The target is a pyridoxamine 5'-phosphate oxidase N-terminal domain-containing protein from Candidatus Omnitrophota.

Target sequence: MIFEAGMGYLATCDADQPRVRAMMPVMGDDGRLLAATFPATKKIGQIAKNPKVEVCFVDRKLSHCRIEGKASVSQEQALKEELWNKQMMLRQFFSGPEDPAFILIVIVPSRISLMNIGDKGYTEVPLA

Starting nanobody, numbered sequentially: QVQLVESGGGLVQAGGSLRLSCAASGFTFDYRVVHWYRQAPGKEREWVAAINADDGITHYADSVKGRFTISRDNAKNTVYLQMNSLKPEDTAVYYCNVPPSEDDFFFESYWGQGTQVTVSS

This is the structural model for those sequences.
């Protein structure tokens, strides 16, 4: 599964300037992407001003998935606990899911496109 | 070799003030977010405050908001934590931390060795 690579590149808008960085988003139980970040990072302000984002995952076989969606910054405890349990590496950076330095980014997908190596192009994945 | 060195800790009575410094060598703070953390005896390390490279962007834990002020002086390659209206529950070792930049979790983070703050009642 493409999401098993664990690495995703998150694109945000800084007004009319695209910005991108590596992150480790995880698919949540309800189909939203969950990612941890730190306070005072620039992506937080960018998302607050413009929630339109895209994430690209690439696996070790060079298949890739692009997920368009809208992001929000959240402190919802249930979602932080979900991510905490799905991503053990967070324990290296945060004291627990209640840690105020643990900032959650939640991405609601609107369009998912998948390409396996050797395909002619991207295939749209139905959302609902 | 990257080093972060905290200073300015000490013993102070409740209601008093201290100013902590974190000086960096081996790299510059220019682009980085800098955090202060603290750890009281027998407790987990807790986040206190953060400052972005752009001087106007700061965040604080609720427990210190309104009492603590984080600031930076890039010319001196130093970050400060001004602690006012100190309470006994502020007693802890205070650590300076530089987390990964925009590439969260993929670059090295740096930690200082800490400075002790003790607030007596």
């Amino acid at each position: 599964m493409i999401f098993e690579a664990g690495m995703g590149y998150l694109a945000t808008c800084d007004a009319d300037q695209p910005r991108v960085r590596a992150m480790m988003p995880v698919m949540g139980d309800d189909g939203r992407l969950l990612a941890a970040t730190f306070p005072a990072t620039k992506k937080i302000g960018q998302i607050a001003k413009n929630p339109k984002v895209e994430v690209c995952f690439v696996d070790r076989k060079l298949s890739h998935c692009r997920i368009e969606g809208k992001a929000s910054v959240s402190q919802e405890q249930a979602l932080k606990e979900e991510l905490w349990n799905k991503q053990m590496m967070l324990r290296q950076f945060f004291s627990g899911p209640e840690d105020p330095a643990f900032i959650l980014i939640v991405i609601v997908p609107s369009r998912i496109s998948l390409m396996n190596i050797g395909d002619k192009g991207y295939t749209e994945v139905p959302l609902a | 070799q990257v080093q972060l060195v905290e200073s300015g800790g000490g013993l102070v009575q409740a209601g008093g003030s201290l100013r902590l410094s974190c000086a960096a060598s081996g790299f510059t703070f220019d682009y980085r977010v800098v955090h202060w953390y603290r750890q009281a005896p027998g407790k987990e390390r807790e986040w206190v405050a953060a400052i972005n490279a752009d001087d106007g962007i700061t965040h604080y834990a609720d427990s210190v908001k309104g009492r603590f002020t984080i600031s930076r002086d890039n010319a001196k390659n130093t970050v400060y934590l001004q602690m006012n209206s100190l309470k006994p529950e502020d007693t802890a070792v205070y650590y300076c931390n530089v987390p990964p930049s925009e590439d969260d979790f993929f670059f090295e983070s740096y930690w200082g060795q800490g400075t002790q703050v003790t607030v007596s009642s």

All structures and binding changes here are computed predictions, not measurements.

## Asp103Tyr and Phe105Tyr

In the nanobody's CDR3, Asp103 hydrogen-bonds to the backbone of target Ala22, while Phe105 sits among the target's Ala36, Phe38, Met89, Leu90, Phe93 and Phe94. With tyrosine at both positions, the variant is expected to be a weaker binder. It has no reliable pose, so any explanation is tentative, but a hydroxyl may suit that greasy pocket poorly.

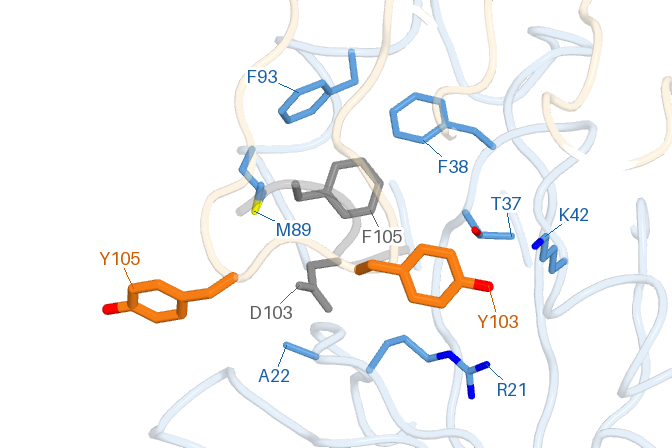
Phe105Tyr and Asp103Tyr overlaid on the earlier pose, with old side chains gray, new ones orange and target residues, including Ala22, Phe38 and Phe93, blue. The close-ups each come from a single predicted structure, whose polar contacts are dashed; the text follows the consensus of the predictions, so the two can differ.

## Ile51Val and Pro100Ser

Ile51 in CDR2 grazes target Ala40, and the nanobody's Pro100 rests on target Phe38. This variant is expected to be a stronger binder and becomes the working design. Val51 still grazes Ala40 and Ser100 makes no lasting contact. Elsewhere, the nanobody's Phe105 reaches target Met24, but its His35 and Pro99 leave Phe38. The contacts don't clearly explain the gain.

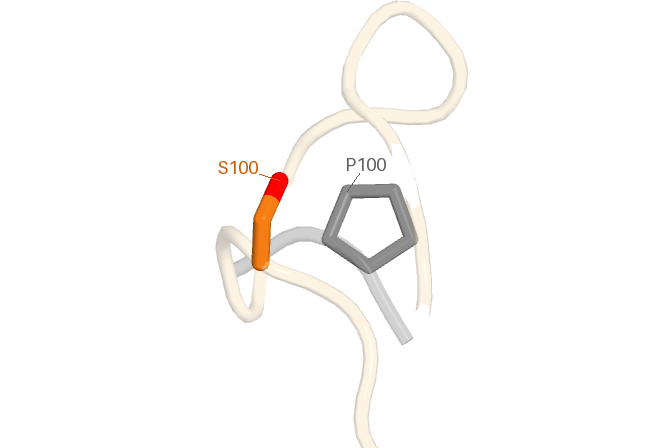
Pro100Ser, with the old binder overlaid on the new pose and no target residue close enough to draw.

## Val51Ile and Pro99Arg

Val51 only brushes target Ala40, and Pro99 now has no stable contact. A much stronger binder is expected from these mutations, and both carry forward. Ile51 brushes Ala40 just as valine did, while Arg99 packs on target Phe38. The nanobody's His35 also returns to Phe38, and its Glu102 gains a salt bridge with target Arg21. Arginine's long, flat-tipped side chain suits an aromatic ring and may be the main contributor, though it isn't tested alone.

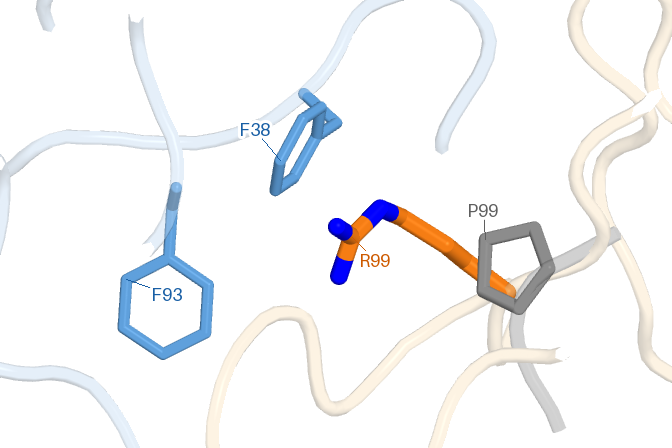
Pro99Arg beside target Phe38 and Phe93.

## Asp54Tyr, Arg99His and Phe106Arg

Asp54 forms a salt bridge with target Lys42, Arg99 lies on Phe38, and Phe106 covers the target's Met7, Ala22, Met23 and Met24. The variant is expected to be a much weaker binder. His99 keeps the Phe38 contact, but Tyr54 meets Lys42 without a complementary charge and Arg106 hardly reaches Met7. Losing both an ion pair and hydrophobic cover probably hurts.

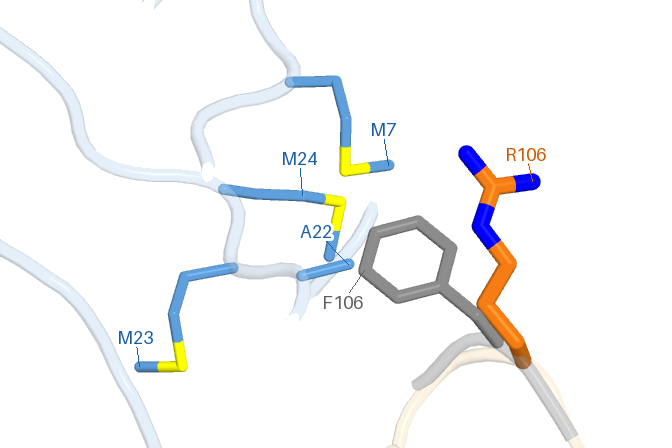
Phe106Arg with target Met7, Ala22, Met23 and Met24.

## Arg99Ala and Phe106Leu

These mutations replace Arg99, on target Phe38, and Phe106, on the methionine-rich patch. The expected result is a much weaker binder. Leu106 still packs on the target's Met7 and Met24 and adds Phe93, but Ala99 holds no contact. The nanobody's Glu102 and Asp104 also lose polar bonds, suggesting that the loop seats less well.

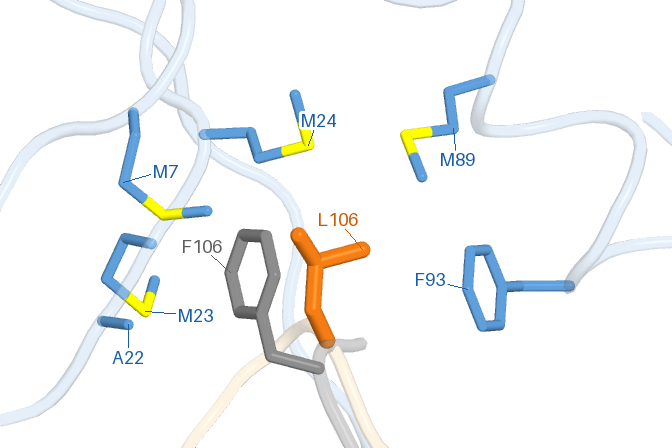
Phe106Leu with target Met7, Ala22, Met23, Met24 and Phe93.

## Glu102Tyr and Asp103Arg

Glu102 pairs with target Arg21 and makes a backbone hydrogen bond with Lys43, while Asp103 skims Arg21 and Ala22. This variant is expected to bind much more weakly, and no dependable pose emerges. Removing two negative charges and adding a positive one beside a basic patch plausibly causes repulsion.

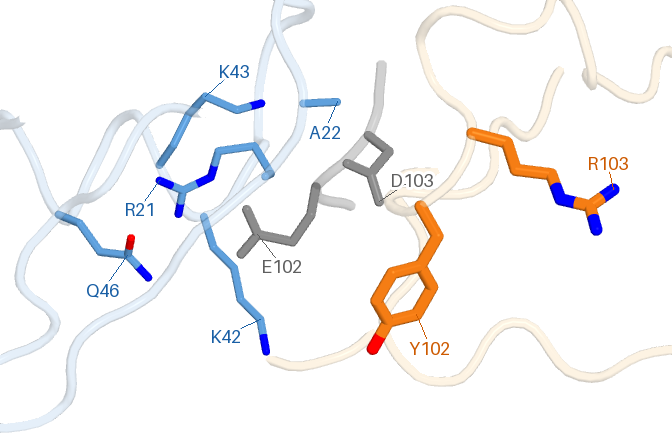
Glu102Tyr and Asp103Arg overlaid on the earlier pose, near target Arg21, Lys42 and Lys43.

## Glu102Ile, Asp103Asn and Phe106Met

The same two acids beside target Arg21 become neutral, and Phe106, on the target's methionines, becomes methionine itself. A much weaker binder is expected. Neither Ile102 nor Met106 keeps a steady contact, and Asn103 only grazes target Ala22. The lost salt bridge and lost packing could both contribute.

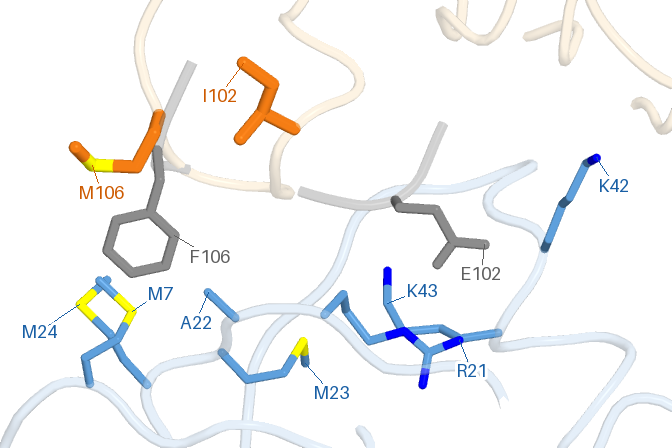
Phe106Met and Glu102Ile with target Met7, Arg21, Met24 and Lys43.

## Arg99Phe, Asp103Ile and Phe105Gly

Arg99 contacts target Phe38, Asp103 lies lightly against Arg21 and Ala22, and Phe105 fills the pocket lined by Phe38, Phe93 and Phe94. Together, the mutations are expected to make a much weaker binder. The pose shifts, and although Phe99 packs on the target's Phe38 and Phe93, Ile103 and Gly105 make no lasting contact. Glycine has no side chain to fill the pocket, a likely cost.

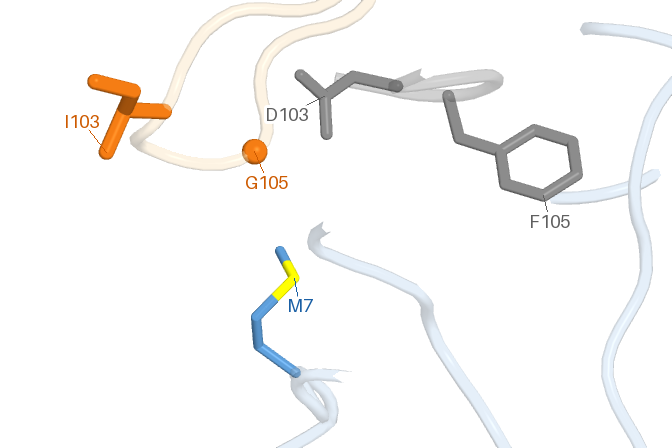
Phe105Gly and Asp103Ile, with the old binder overlaid on the new pose and target Met7 drawn.

## Ser101Leu, Asp103Phe and Phe105Ile

Ser101 shares a backbone hydrogen bond with target Lys42, Asp103 skims Arg21, and Phe105 occupies the aromatic pocket. The variant is expected to be a much weaker binder. Leu101 and Phe103 pack on the target's Lys42 and Arg21, but the hydrogen bond is gone and Ile105 reaches only Phe93. Greasy contacts with charged residues apparently don't make up for these losses.

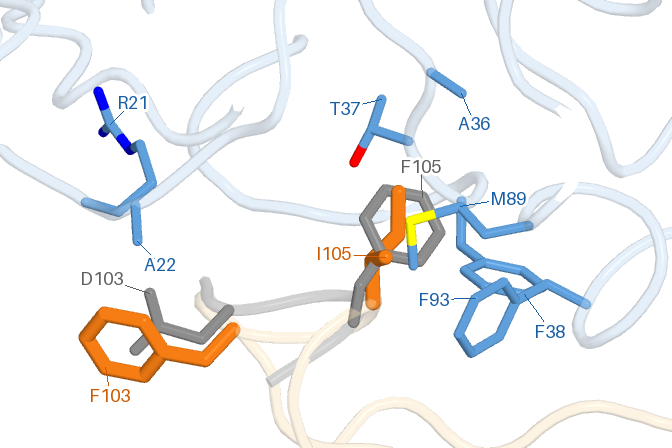
Phe105Ile and Asp103Phe with target Arg21, Phe38 and Phe93.

## Phe105Leu and Phe106Leu

Phe105 sits in the target's aromatic pocket and Phe106 on the neighboring methionines. With two leucines, binding is expected to stay about the same, and the working design is kept. Leu105 holds the target's Ala36, Phe38, Phe93 and Phe94, and Leu106 holds Met7, Ala22 and Met24. Well-fitting hydrophobic bulk seems to matter more than a ring. This also points to Arg99Ala as the likelier cause of the earlier drop with Phe106Leu.

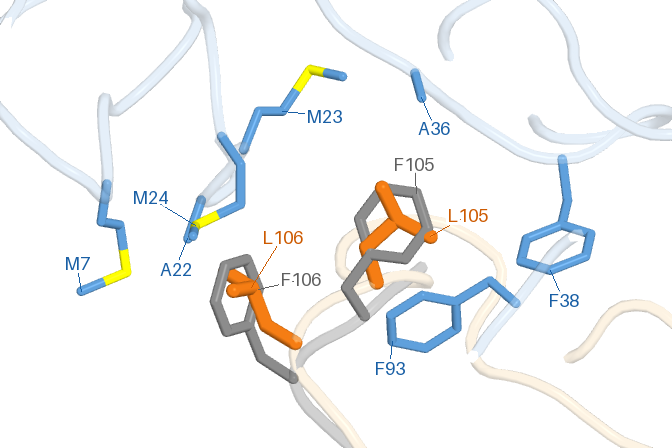
Phe105Leu and Phe106Leu with target Met7, Met24, Phe38 and Phe93.

## Arg99Ala and Asp104Ser

Arg99 rests on target Phe38. Asp104 hydrogen-bonds to the target's Thr37 and Phe38 backbone and forms a salt bridge with Lys43. This pair is expected to give a much weaker binder. Neither new residue keeps a contact, and the nanobody's His35 leaves Phe38. Serine lacks aspartate's charge and reach, though the two mutations can't be separated here.

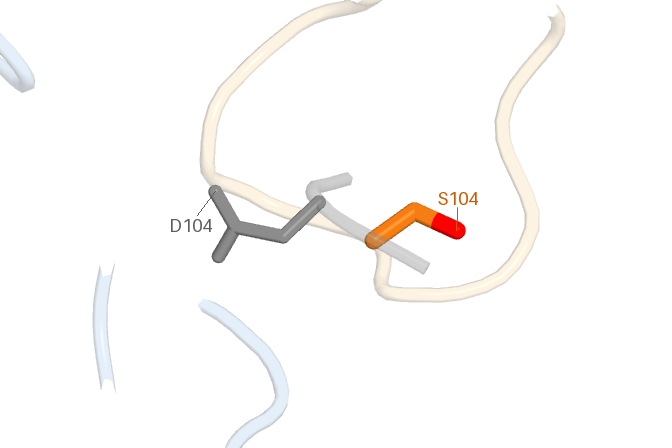
Asp104Ser, with the old binder overlaid on the new pose and no target residue close enough to draw.

## His35Lys and Ser100Thr

His35 in CDR1 packs on target Phe38, and Ser100 brushes Thr41. The variant is expected to bind much more weakly. Lys35 only grazes Phe38, Thr100 has no stable contact, and the nanobody's Glu102 moves from target Arg21 toward Lys42. A flexible lysine may cover the ring less well than histidine, or the branched threonine may disturb the loop.

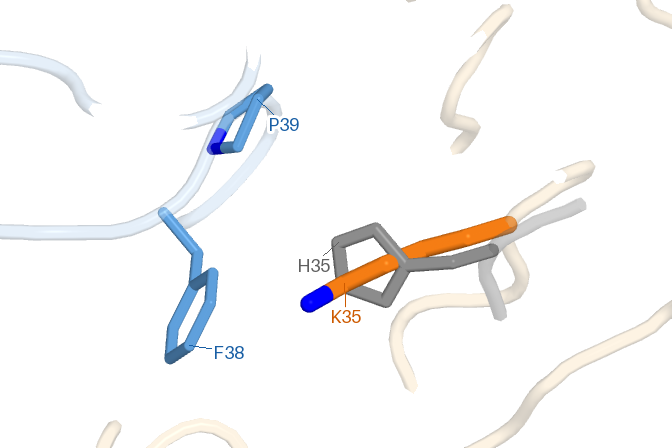
His35Lys beside target Phe38 and Pro39.

## Ile57Phe and Phe105Thr

Ile57 in CDR2 lightly touches target Ala40, while Phe105 fills the aromatic pocket. A weaker binder is expected. Phe57 gains packing on the target's Ala40 and Ile44, but Thr105 makes only glancing contacts and loses Phe93 and Phe94. Threonine is probably too small and polar for this site.

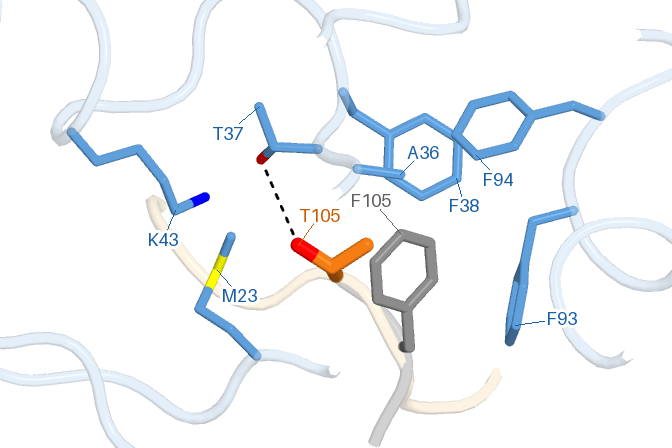
Phe105Thr with target Ala36, Phe38, Phe93 and Phe94.

## Ser101Asn, Glu102Asp and Phe107Gly

Ser101 bonds to the backbone of target Lys42, Glu102 engages Arg21 and Lys43, and Phe107 has no steady contact. This variant is expected to be a stronger binder and becomes the working design.

Asn101 keeps the backbone bond and adds packing on Lys42. Asp102 forms salt bridges with both Arg21 and Lys43 and hydrogen-bonds to the backbones of Lys42 and Lys43, while Gly107 stays out of contact. The nanobody's Asp55 takes over from Asp54 in pairing with Lys42. The shorter acid seems to fit this basic patch better, though no mutation is isolated.

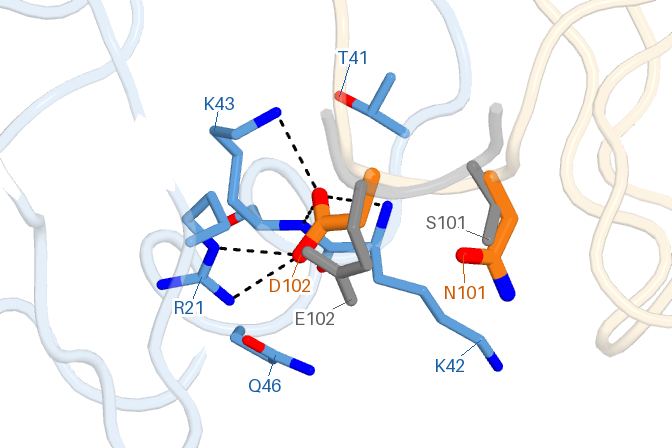
Glu102Asp and Ser101Asn with target Arg21, Lys42 and Lys43.

## His59Ser and Phe105Leu

His59 in CDR2 packs on the target's Pro39 and Ile44 and hydrogen-bonds to the Ala40 backbone, while Phe105 sits in the aromatic pocket. The variant is expected to be neither a stronger nor a weaker binder, so the working design stands. Ser59 only brushes Pro39, but Leu105 again holds the target's three phenylalanines. New contacts from the nanobody's Val33 and Asp104 to target Thr41 may offset the loss.

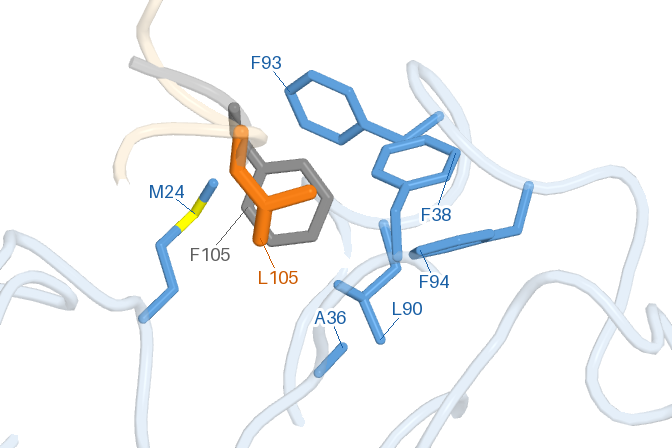
Phe105Leu with target Met24, Phe38, Phe93 and Phe94.

## What this target wants

The best design carries Pro99Arg, Pro100Ser, Ser101Asn, Glu102Asp and Phe107Gly, and is expected to be a much stronger binder than the start.

Final sequence: QVQLVESGGGLVQAGGSLRLSCAASGFTFDYRVVHWYRQAPGKEREWVAAINADDGITHYADSVKGRFTISRDNAKNTVYLQMNSLKPEDTAVYYCNVRSNDDDFFGESYWGQGTQVTVSS

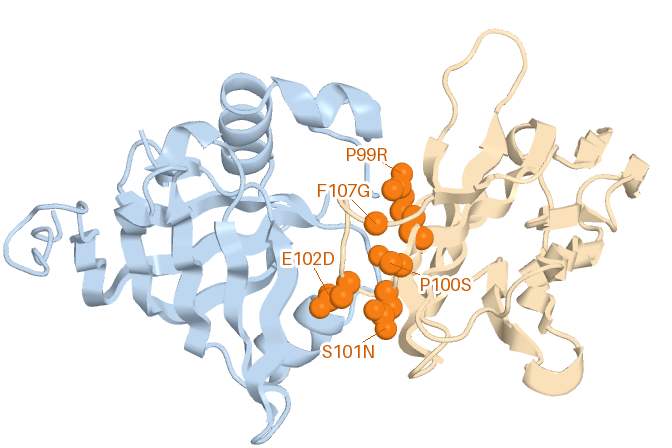
The final complex, with the target pale blue, the nanobody pale orange and the changed side chains as orange spheres.

The predictions favor a CDR3 that is acidic in one stretch and hydrophobic in the next. The nanobody's Asp102 and Asp104 meet the target's Arg21 and Lys43 and bond to nearby backbone. Phenylalanine or leucine at 105 fills the pocket of target Phe38, Phe93 and Phe94, and either at 106 covers Met7 and Met24. The nanobody's Arg99 and His35 both rest on target Phe38. Around this core, its Trp47, Val33 and Asn52 hold the target's Pro39 and Ala40, and a CDR2 acid pairs with Lys42.

The predictions disfavor removing acids from positions 102 to 104, shrinking Arg99 to alanine, placing lysine at 35, using tyrosine, isoleucine, threonine or glycine at 105, and using arginine or methionine at 106. Every variant combines mutations, so these preferences are inferred from patterns across them.